Nanobody mutations at the interface with ribosomal silencing factor RsfS

The target was ribosomal silencing factor RsfS from the Terrabacteria group.

Target sequence: MFTRNVYNLNMSKSTILENYARMVTDIASENLGEEIVLLDTGEISLFSEFSILITGQTDRHLESLSQKIMREMKKSGNKIHHKEGSGKTGWILLDYFGLSVHILLDEKRNNYDLESLWSSAKEIVRIH

Starting nanobody, numbered sequentially along the chain: QVQLVESGGGLVQAGDSLRLSCAASGRTSGLNGMGWFRQAPGKERERVASIRLDTGSTDYADSVKGRFTISRDNAKRTLYLQMNTLKPEDTAVYYCAASIAGFISYWGQGTQVTVSS

Modelled complex:
């Protein structure tokens, strides 16, 4: 047992995952994503301890955001678990084990009852 | 439109096994995932296990890996949680949940599991 190592290894799986989630919010912000929100969704999501909402401007912008995020996550050693949707559908879901990234057109974000689901989650980050 | 009914909870001793069931009824065709949460008194609800309905891919909380197994039967309308080597810290109300688009849209009523030392 390495007592010094145990003390220095205080990062939990949740803390590591939150760091990746924050990296995704930064990537989205740097690539003109809007209304970027990081949520603690562990009480409301079967698959994700953290969820990120990103508004994109156009079908093409949704695709560009998704590709940039996937590239940077892959560089960090995070292989995507599941991808659903497209720019054409107006809603892209990137599912990383423990972290869900939702990239949506404004109309999709407003037209679903997602605000009631998100309103019960703890908001960690918001970027205009 | 989807109803989830849990069963199989009870009082057991540490080291025992228990199998929970969740019967799903109604319009289940839109669901993309199912799973189990638990909530002990005074604690926040936590995810225990989940399964993706399209792929069969499973995931578990670290505290239960190797001891608990989530599965579905051939009818695909009943979800199970096999809980082996139970510990007092597994004491909680266990909830079945089902999701659309990765969010929980339906909850069961919960079934109590109590593990005495």
């Amino acid at each position: 047992m390495f007592t010094r190592n145990v003390y220095n290894l205080n990062m939990s799986k949740s803390t590591i995952l939150e760091n990746y989630a924050r990296m995704v919010t930064d990537i989205a912000s740097e690539n003109l994503g809007e209304e970027i929100v990081l949520l603690d969704t562990g009480e409301i999501s079967l698959f994700s301890e953290f969820s990120i909402l990103i508004t994109g401007q156009t079908d093409r912008h949704l695709e560009s955001l998704s590709q940039k995020i996937m590239r940077e996550m892959k560089k960090s050693g995070n292989k995507i678990h599941h991808k659903e949707g497209s720019g054409k559908t107006g809603w892209i879901l990137l599912d990383y084990f423990g972290l869900s990234v939702h990239i949506l057109l404004d109309e999709k974000r407003n037209n679903y009852d997602l605000e009631s689901l998100w309103s019960s989650a703890k908001e960690i980050v918001r970027i205009h | 439109q989807v109803q989830l009914v849990e069963s199989g909870g009870g009082l057991v001793q540490a080291g025992d096994s228990l199998r929970l069931s969740c019967a799903a009824s109604g319009r289940t065709s839109g669901l993309n995932g199912m799973g189990w949460f638990r909530q002990a008194p005074g604690k926040e609800r936590e995810r225990v296990a989940s399964i993706r309905l399209d792929t069969g891919s499973t995931d578990y909380a670290d505290s239960v890996k190797g001891r608990f197994t989530i599965s579905r039967d051939n009818a695909k309308r009943t979800l199970y949680l096999q809980m082996n080597t139970l510990k007092p810290e597994d004491t909680a109300v266990y909830y079945c949940a089902a999701s659309i688009a990765g969010f929980i849209s339906y909850w069961g009523q919960g079934t109590q599991v109590t593990v005495s030392s």

Every structure and effect described here was computed, and none comes from a binding experiment.

The first step changed Met34 to Phe and Gly35 to Leu in the nanobody's CDR1. The starting design, which served as the current lead, could not be placed reliably on the target, so neither residue had known partners. The mutations were predicted to destabilize the complex. The bulkier variant also lacked a reliable pose, which left the comparison uncertain.

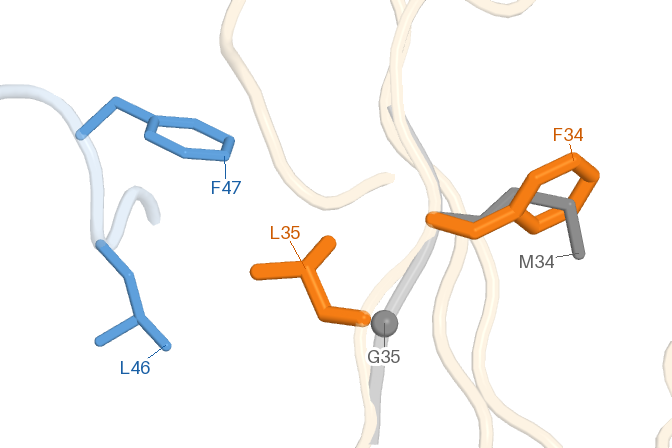
Met34 to Phe and Gly35 to Leu near target Leu46 and Phe47, with old side chains gray (overlaid on the new pose), new ones orange and target residues blue. The close-ups each come from a single predicted structure, whose polar contacts are dashed; only those that persist from model to model count as bonds in the text.

Step two changed Ala101 to Val and Phe103 to Val, two CDR3 residues with no assignable contacts. This pair was predicted to destabilize the complex. It traded an aromatic ring for a small branched side chain, but without a defined binding mode the cause remained unknown.

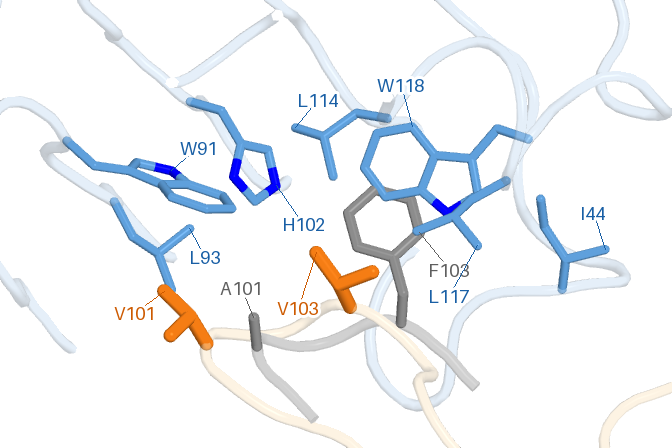
Ala101 to Val and Phe103 to Val, with target Ile44, Trp91, Leu93 and Trp118.

In CDR2, step three changed Arg52 to Leu and Asp54 to Glu, again without known partners. A less stable complex was predicted. The variant had lost a positive charge and lengthened an acid, and its position on the target stayed unresolved.

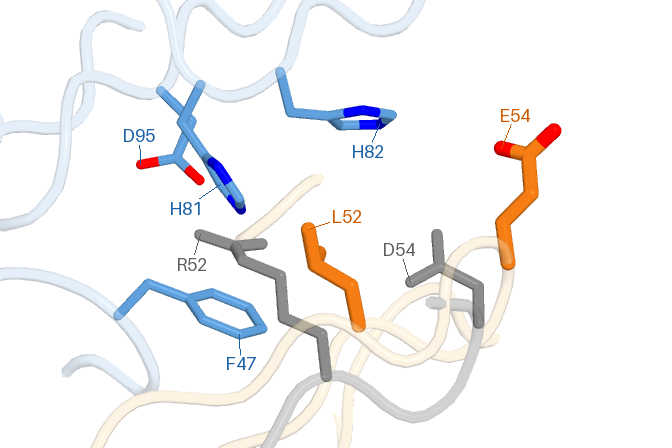
Arg52 to Leu and Asp54 to Glu, with target Phe47, His81, His82 and Asp95.

Step four introduced Ser99 to Trp and Ile104 to Phe in the still unplaced CDR3. The prediction was destabilization. Aromatic rings offer large surfaces for burial, but these produced no dependable interface.

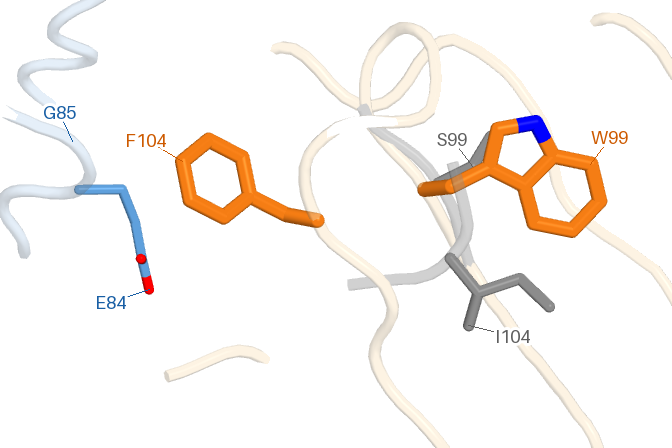
Ser99 to Trp and Ile104 to Phe near target Glu84 and Gly85, with the old binder overlaid on the new pose.

Step five combined Asp54 to Arg in CDR2 with Phe103 to Asn in CDR3, neither with established contacts. These mutations were expected to destabilize the complex. One reversed a charge and the other made a hydrophobic position polar, and no trustworthy pose emerged to explain the result.

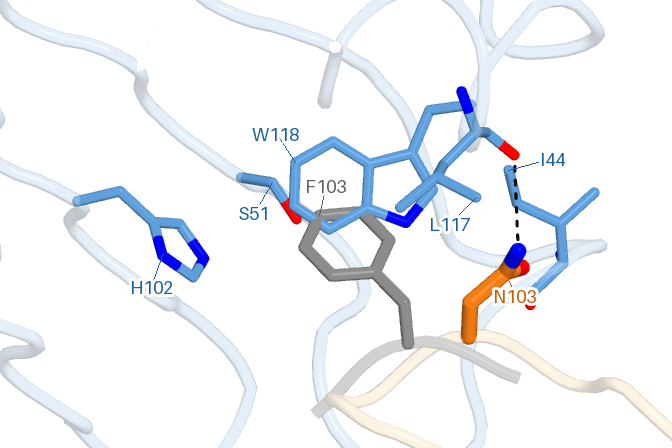
Phe103 to Asn, with target Ile44, Ser51, His102, Leu117 and Trp118.

Gly35 to Ser in CDR1 and Ser50 to Asp in CDR2 made up step six, their surroundings equally uncertain. The modelled complex was destabilized. The added hydroxyl and carboxylate had no identifiable partners.

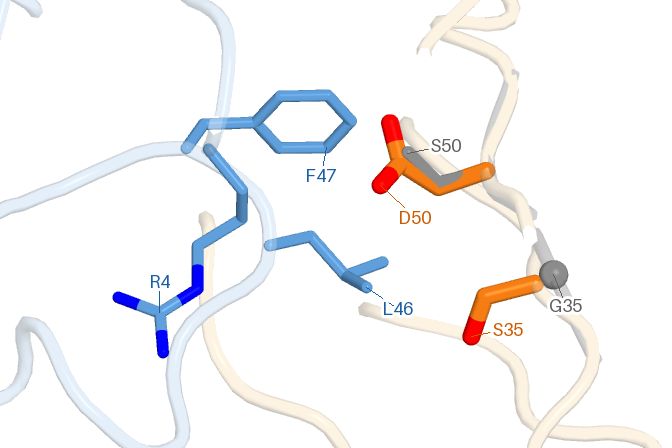
Gly35 to Ser and Ser50 to Asp near target Arg4, Leu46 and Phe47, with the old binder overlaid on the new pose.

Step seven changed Ile51 to Val in CDR2 and Ile104 to Leu in CDR3, also without known contacts. Destabilization was predicted. Both mutations preserved hydrophobic character, and the binding mode remained undefined.

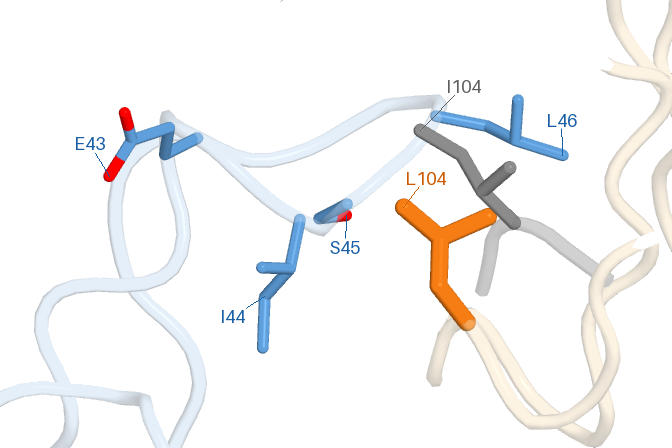
Ile104 to Leu beside target Glu43, Ile44, Ser45 and Leu46.

Step eight paired Asp59 to Lys in CDR2 with Ser99 to Leu in CDR3, whose partners were likewise unknown. The pair was predicted to destabilize the complex. Once more, no credible interface was available to suggest why.

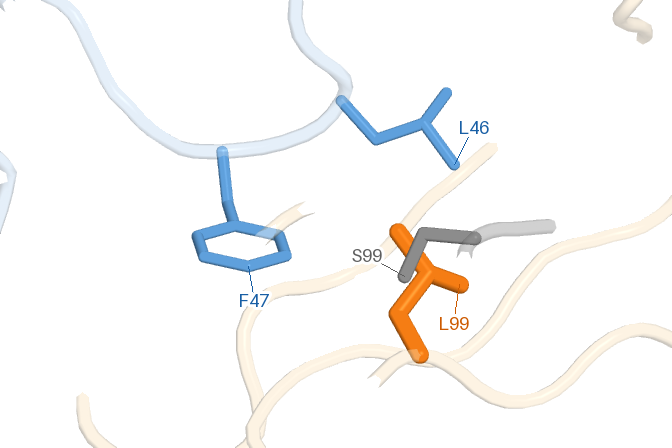
Ser99 to Leu beside target Leu46 and Phe47.

Step nine returned to two unplaced CDR2 residues, with Arg52 to Asn and Asp54 to Glu. The complex was computed to be less stable. A polar amide at position 52 had thus failed to define a pose, as leucine had, although both variants also carried Glu54.

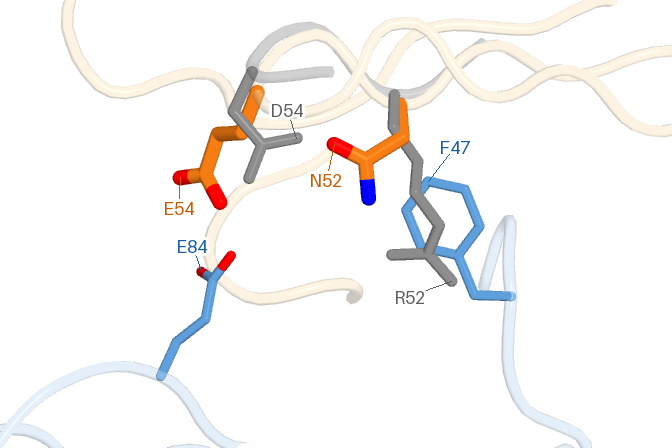
Arg52 to Asn and Asp54 to Glu near target Phe47 and Glu84, with the old binder overlaid on the new pose.

Step ten changed Ala101 to Leu and Ile104 to Val in CDR3, still without contacts to go on. The mutations were predicted to stabilize the complex, and the variant replaced the starting design as the current lead. It had a credible pose, in which Leu101 rested on target Trp91. Val104 lay against target Ile44 and Leu46 and formed a backbone-to-backbone hydrogen bond with that Ile44. The longer leucine plausibly reached the indole ring while the compact valine fitted beside the target loop, but their contributions could not be separated.

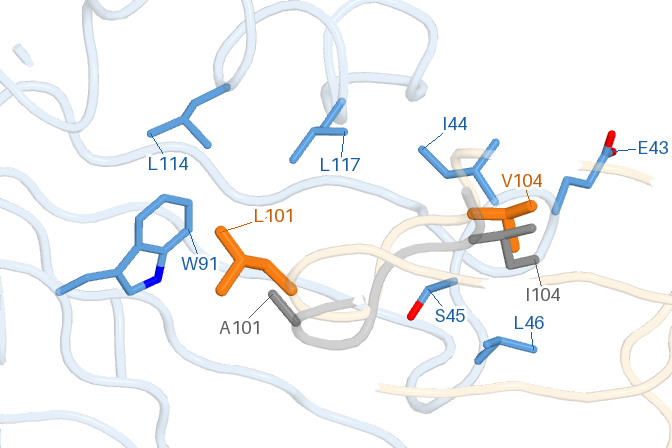
Ala101 to Leu and Ile104 to Val, with target Ile44, Leu46, Trp91 and Leu117.

Step eleven changed Asn32 to Asp in CDR1 and Ser105 to Gly in CDR3. Asn32 had grazed target Phe47 and Glu84, and Ser105 had grazed target Leu117. Stabilization was predicted, so both mutations joined the current lead. Asp32 made only slight contact with target Phe47, as did Gly105 with target Leu117, and a backbone hydrogen bond between binder Gly102 and target Leu46 disappeared. These contacts did not account for the gain.

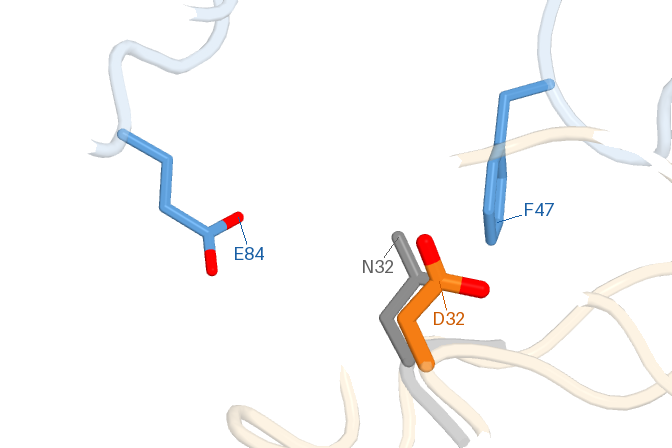
Asn32 to Asp beside target Phe47 and Glu84.

Step twelve changed Gly102 to Ser and Val104 to Ile in CDR3. The backbone of Gly102 had hydrogen-bonded to target Ser45, while Val104 had both packing and a backbone bond with target Ile44. The pair was predicted to destabilize the complex greatly and was discarded. Both hydrogen bonds survived, and Ile104 touched target Ser45 and Leu46 as well. Elsewhere, however, binder Phe37 and Arg45 lost their contacts with target Glu43, and binder Ile100 no longer packed against target Leu117. Extra bulk in a close-fitting segment may have shifted the nanobody, so that local contacts were gained at the expense of distant ones.

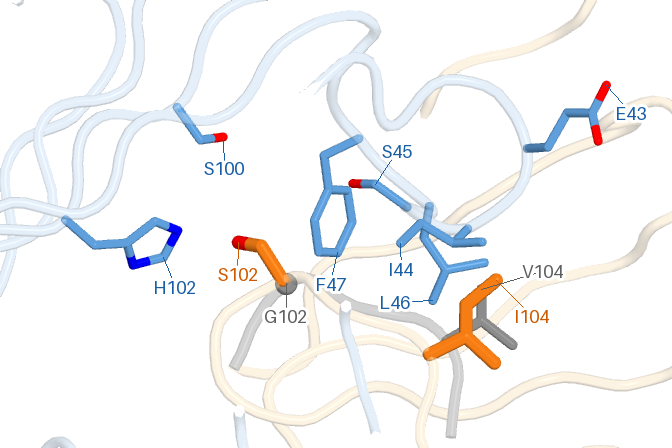
Gly102 to Ser and Val104 to Ile along target Glu43 through Phe47.

Step thirteen introduced Met34 to Lys in CDR1 and Ser50 to Tyr in CDR2. Met34 had only brushed target Leu46. Ser50 had lain against target Leu46 and Phe47 and hydrogen-bonded to the backbone of that leucine. The mutations were predicted to stabilize the complex and were carried into the current lead. Lys34 remained marginal, and Tyr50 kept both packing partners without the hydrogen bond. Binder Asp32 now packed against target Phe47, binder Asp54 hydrogen-bonded to target His82, and binder Leu101 reached target Glu84. An aromatic ring may have covered the two hydrophobic side chains better than serine could, although a contribution from Lys34 could not be excluded.

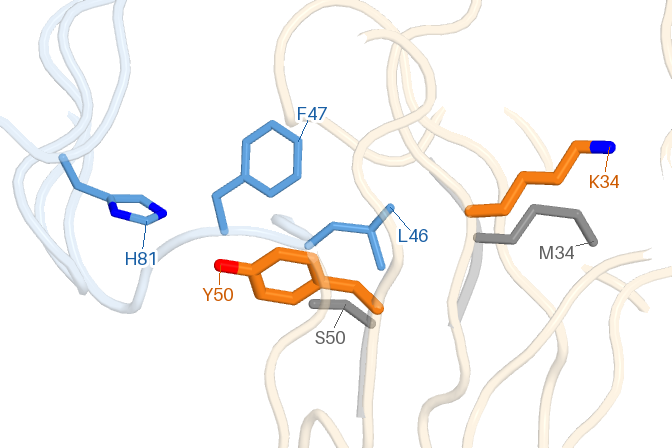
Met34 to Lys and Ser50 to Tyr, with target Leu46, Phe47 and His81.

Step fourteen changed Asp32 to Asn and Leu101 to Asp. Asp32 had touched target Phe47 and Glu84, placing two negative charges close together, and Leu101 had contacted target Glu84, Trp91 and Leu93. Severe destabilization was predicted, and the current lead was kept. The variant had no reliable pose. Because Asn32 had been compatible with a defined pose in step ten, Asp101 was the likelier cause: it would bring a carboxylate onto a hydrophobic patch next to another acid.

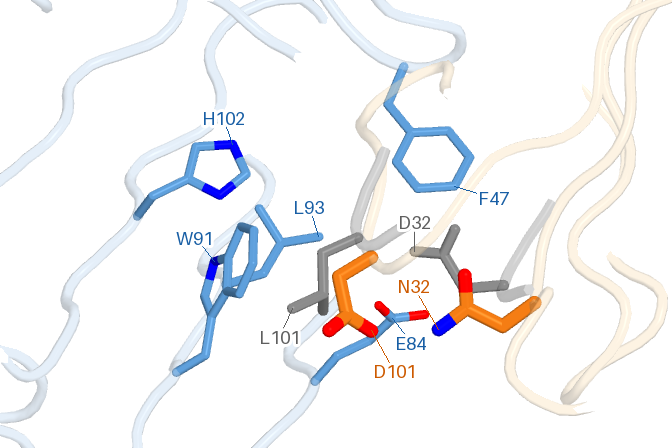
Asp32 to Asn and Leu101 to Asp, overlaid on the earlier pose, with target Phe47, Glu84, Trp91 and Leu93.

Step fifteen combined Asp32 to Asn with Gly33 to Ala in CDR1. Asp32 sat against target Phe47 and Glu84, and Gly33 made glancing contact with target Leu46 and Phe47. This combination was expected to destabilize the complex strongly and was not retained. Both new residues packed against target Phe47, but binder Leu101 lost touch with target Glu84 and Leu93. The added methyl group may have displaced the neighboring CDR3, or Asp32 may have mattered more than its contacts suggested. Either way, removing an apparent charge repulsion did not guarantee a better design.

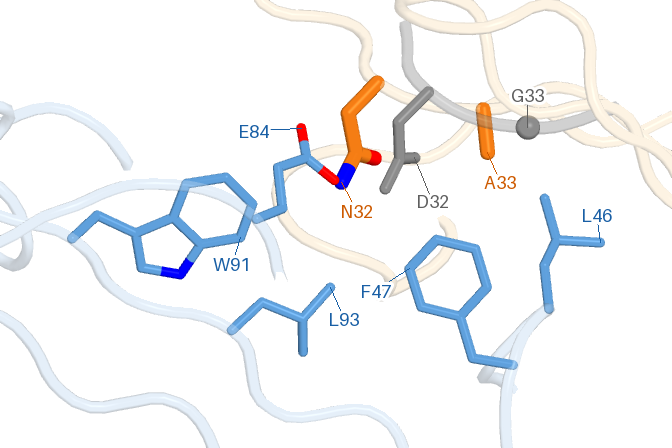
Asp32 to Asn and Gly33 to Ala, with target Leu46, Phe47, Glu84, Trp91 and Leu93.

Step sixteen changed Phe103 to Leu and Gly105 to Leu in CDR3. Phe103 had occupied a pocket lined by target Thr41, Ile44, Ser51, Leu53, Trp91, His102, Leu117 and Trp118, whereas Gly105 had only skimmed target Leu117. The prediction was a large loss of stability, leaving the current lead in place. No dependable pose remained. Leucine may have filled the pocket less completely than a flat ring, and the bulk added at position 105 could also have interfered.

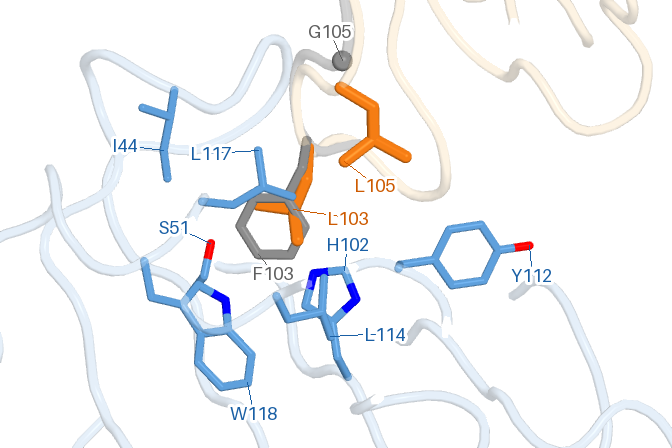
Phe103 to Leu and Gly105 to Leu, with target Ile44, His102, Leu117 and Trp118.

Step seventeen introduced Arg52 to Leu and Phe103 to His. Arg52 had lain against target Phe47 and His82 and formed a salt bridge with target Asp95, while Phe103 had filled the pocket just described. The mutations were predicted to destabilize the complex sharply and were dropped. The binding mode again became undefined. Leucine could not form the salt bridge, and histidine would put a smaller, polar ring in a largely hydrophobic site, so either mutation might have been responsible.

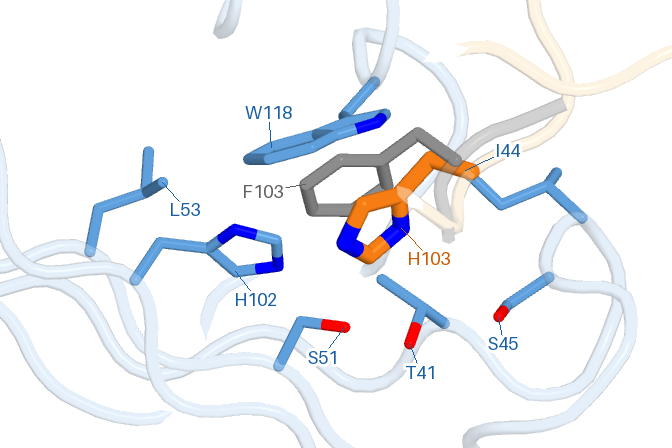
Phe103 to His, with target Thr41, Ile44, Leu53, His102 and Trp118.

Step eighteen changed Arg52 to Tyr in CDR2 and Ile100 to Val in CDR3. Arg52 had the same contacts with target Phe47, His82 and Asp95, and Ile100 rested on target Leu117. A much less stable complex was predicted, and the current lead stood. Tyr52 touched target Phe47, His81, His82 and Asp95, with a hydrogen bond in place of the salt bridge. Val100 scarcely reached target Leu117. Binder Phe37, Asp54 and Leu101 also lost their contacts with target Glu43, His82 and Glu84, respectively. The missing charge pair and the shorter hydrophobic side chain may both have loosened the fit.

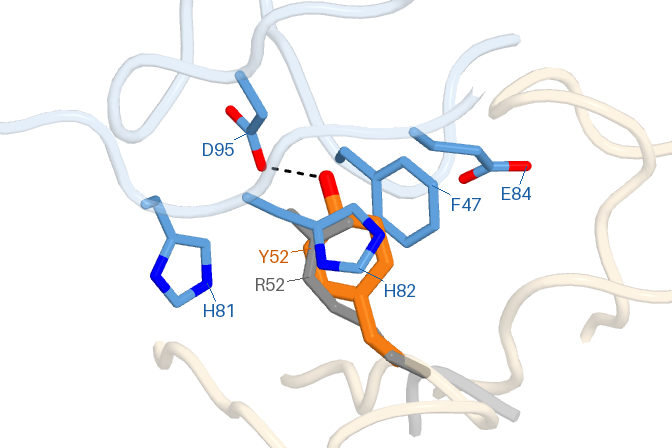
Arg52 to Tyr, with target Phe47, His81, His82, Glu84 and Asp95.

The best design overall came from step thirteen and carried Asp32, Lys34, Tyr50, Leu101, Val104 and Gly105. It had a well-defined modelled interface and was predicted to form a far more stable complex than the starting nanobody.

Final sequence: QVQLVESGGGLVQAGDSLRLSCAASGRTSGLDGKGWFRQAPGKERERVAYIRLDTGSTDYADSVKGRFTISRDNAKRTLYLQMNTLKPEDTAVYYCAASILGFVGYWGQGTQVTVSS

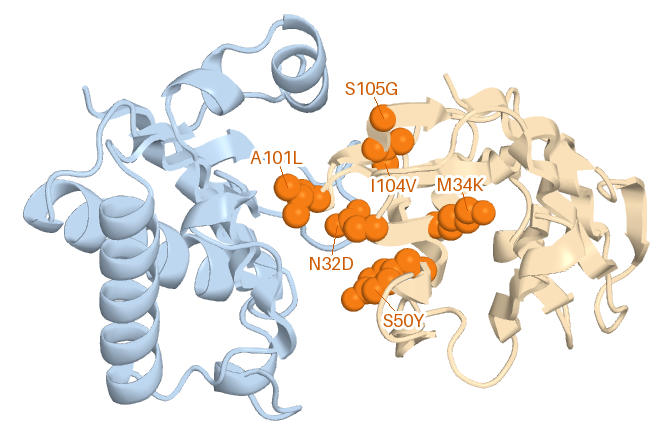
The final complex, with the target pale blue, the nanobody pale orange and the side chains that differ from the start as orange spheres.

The predictions favored a nanobody that filled the target's hydrophobic pocket and fitted closely along the target loop from Glu43 to Glu49. CDR3 supplied Phe103 for the pocket, Leu101 for target Trp91 and Leu93, and Ile100 for target Leu117. The small Gly102 and Val104 made backbone hydrogen bonds with target Ile44, Ser45 and Leu46. In CDR2, aromatic Tyr50 covered target Leu46 and Phe47, positively charged Arg52 paired with target Asp95, and Asp54 hydrogen-bonded to target His82. The unchanged framework also took part, with Phe37 and Arg45 contacting target Glu43 and Arg47 forming a salt bridge with target Glu49.

The predictions disfavored added bulk at binder positions 33, 102, 104 and 105, a shorter side chain at 100, an acid at 101, a smaller or more polar residue at 103, and loss of the positive charge at 52. Since every step changed two residues, these preferences remained inferences from pairs of mutations.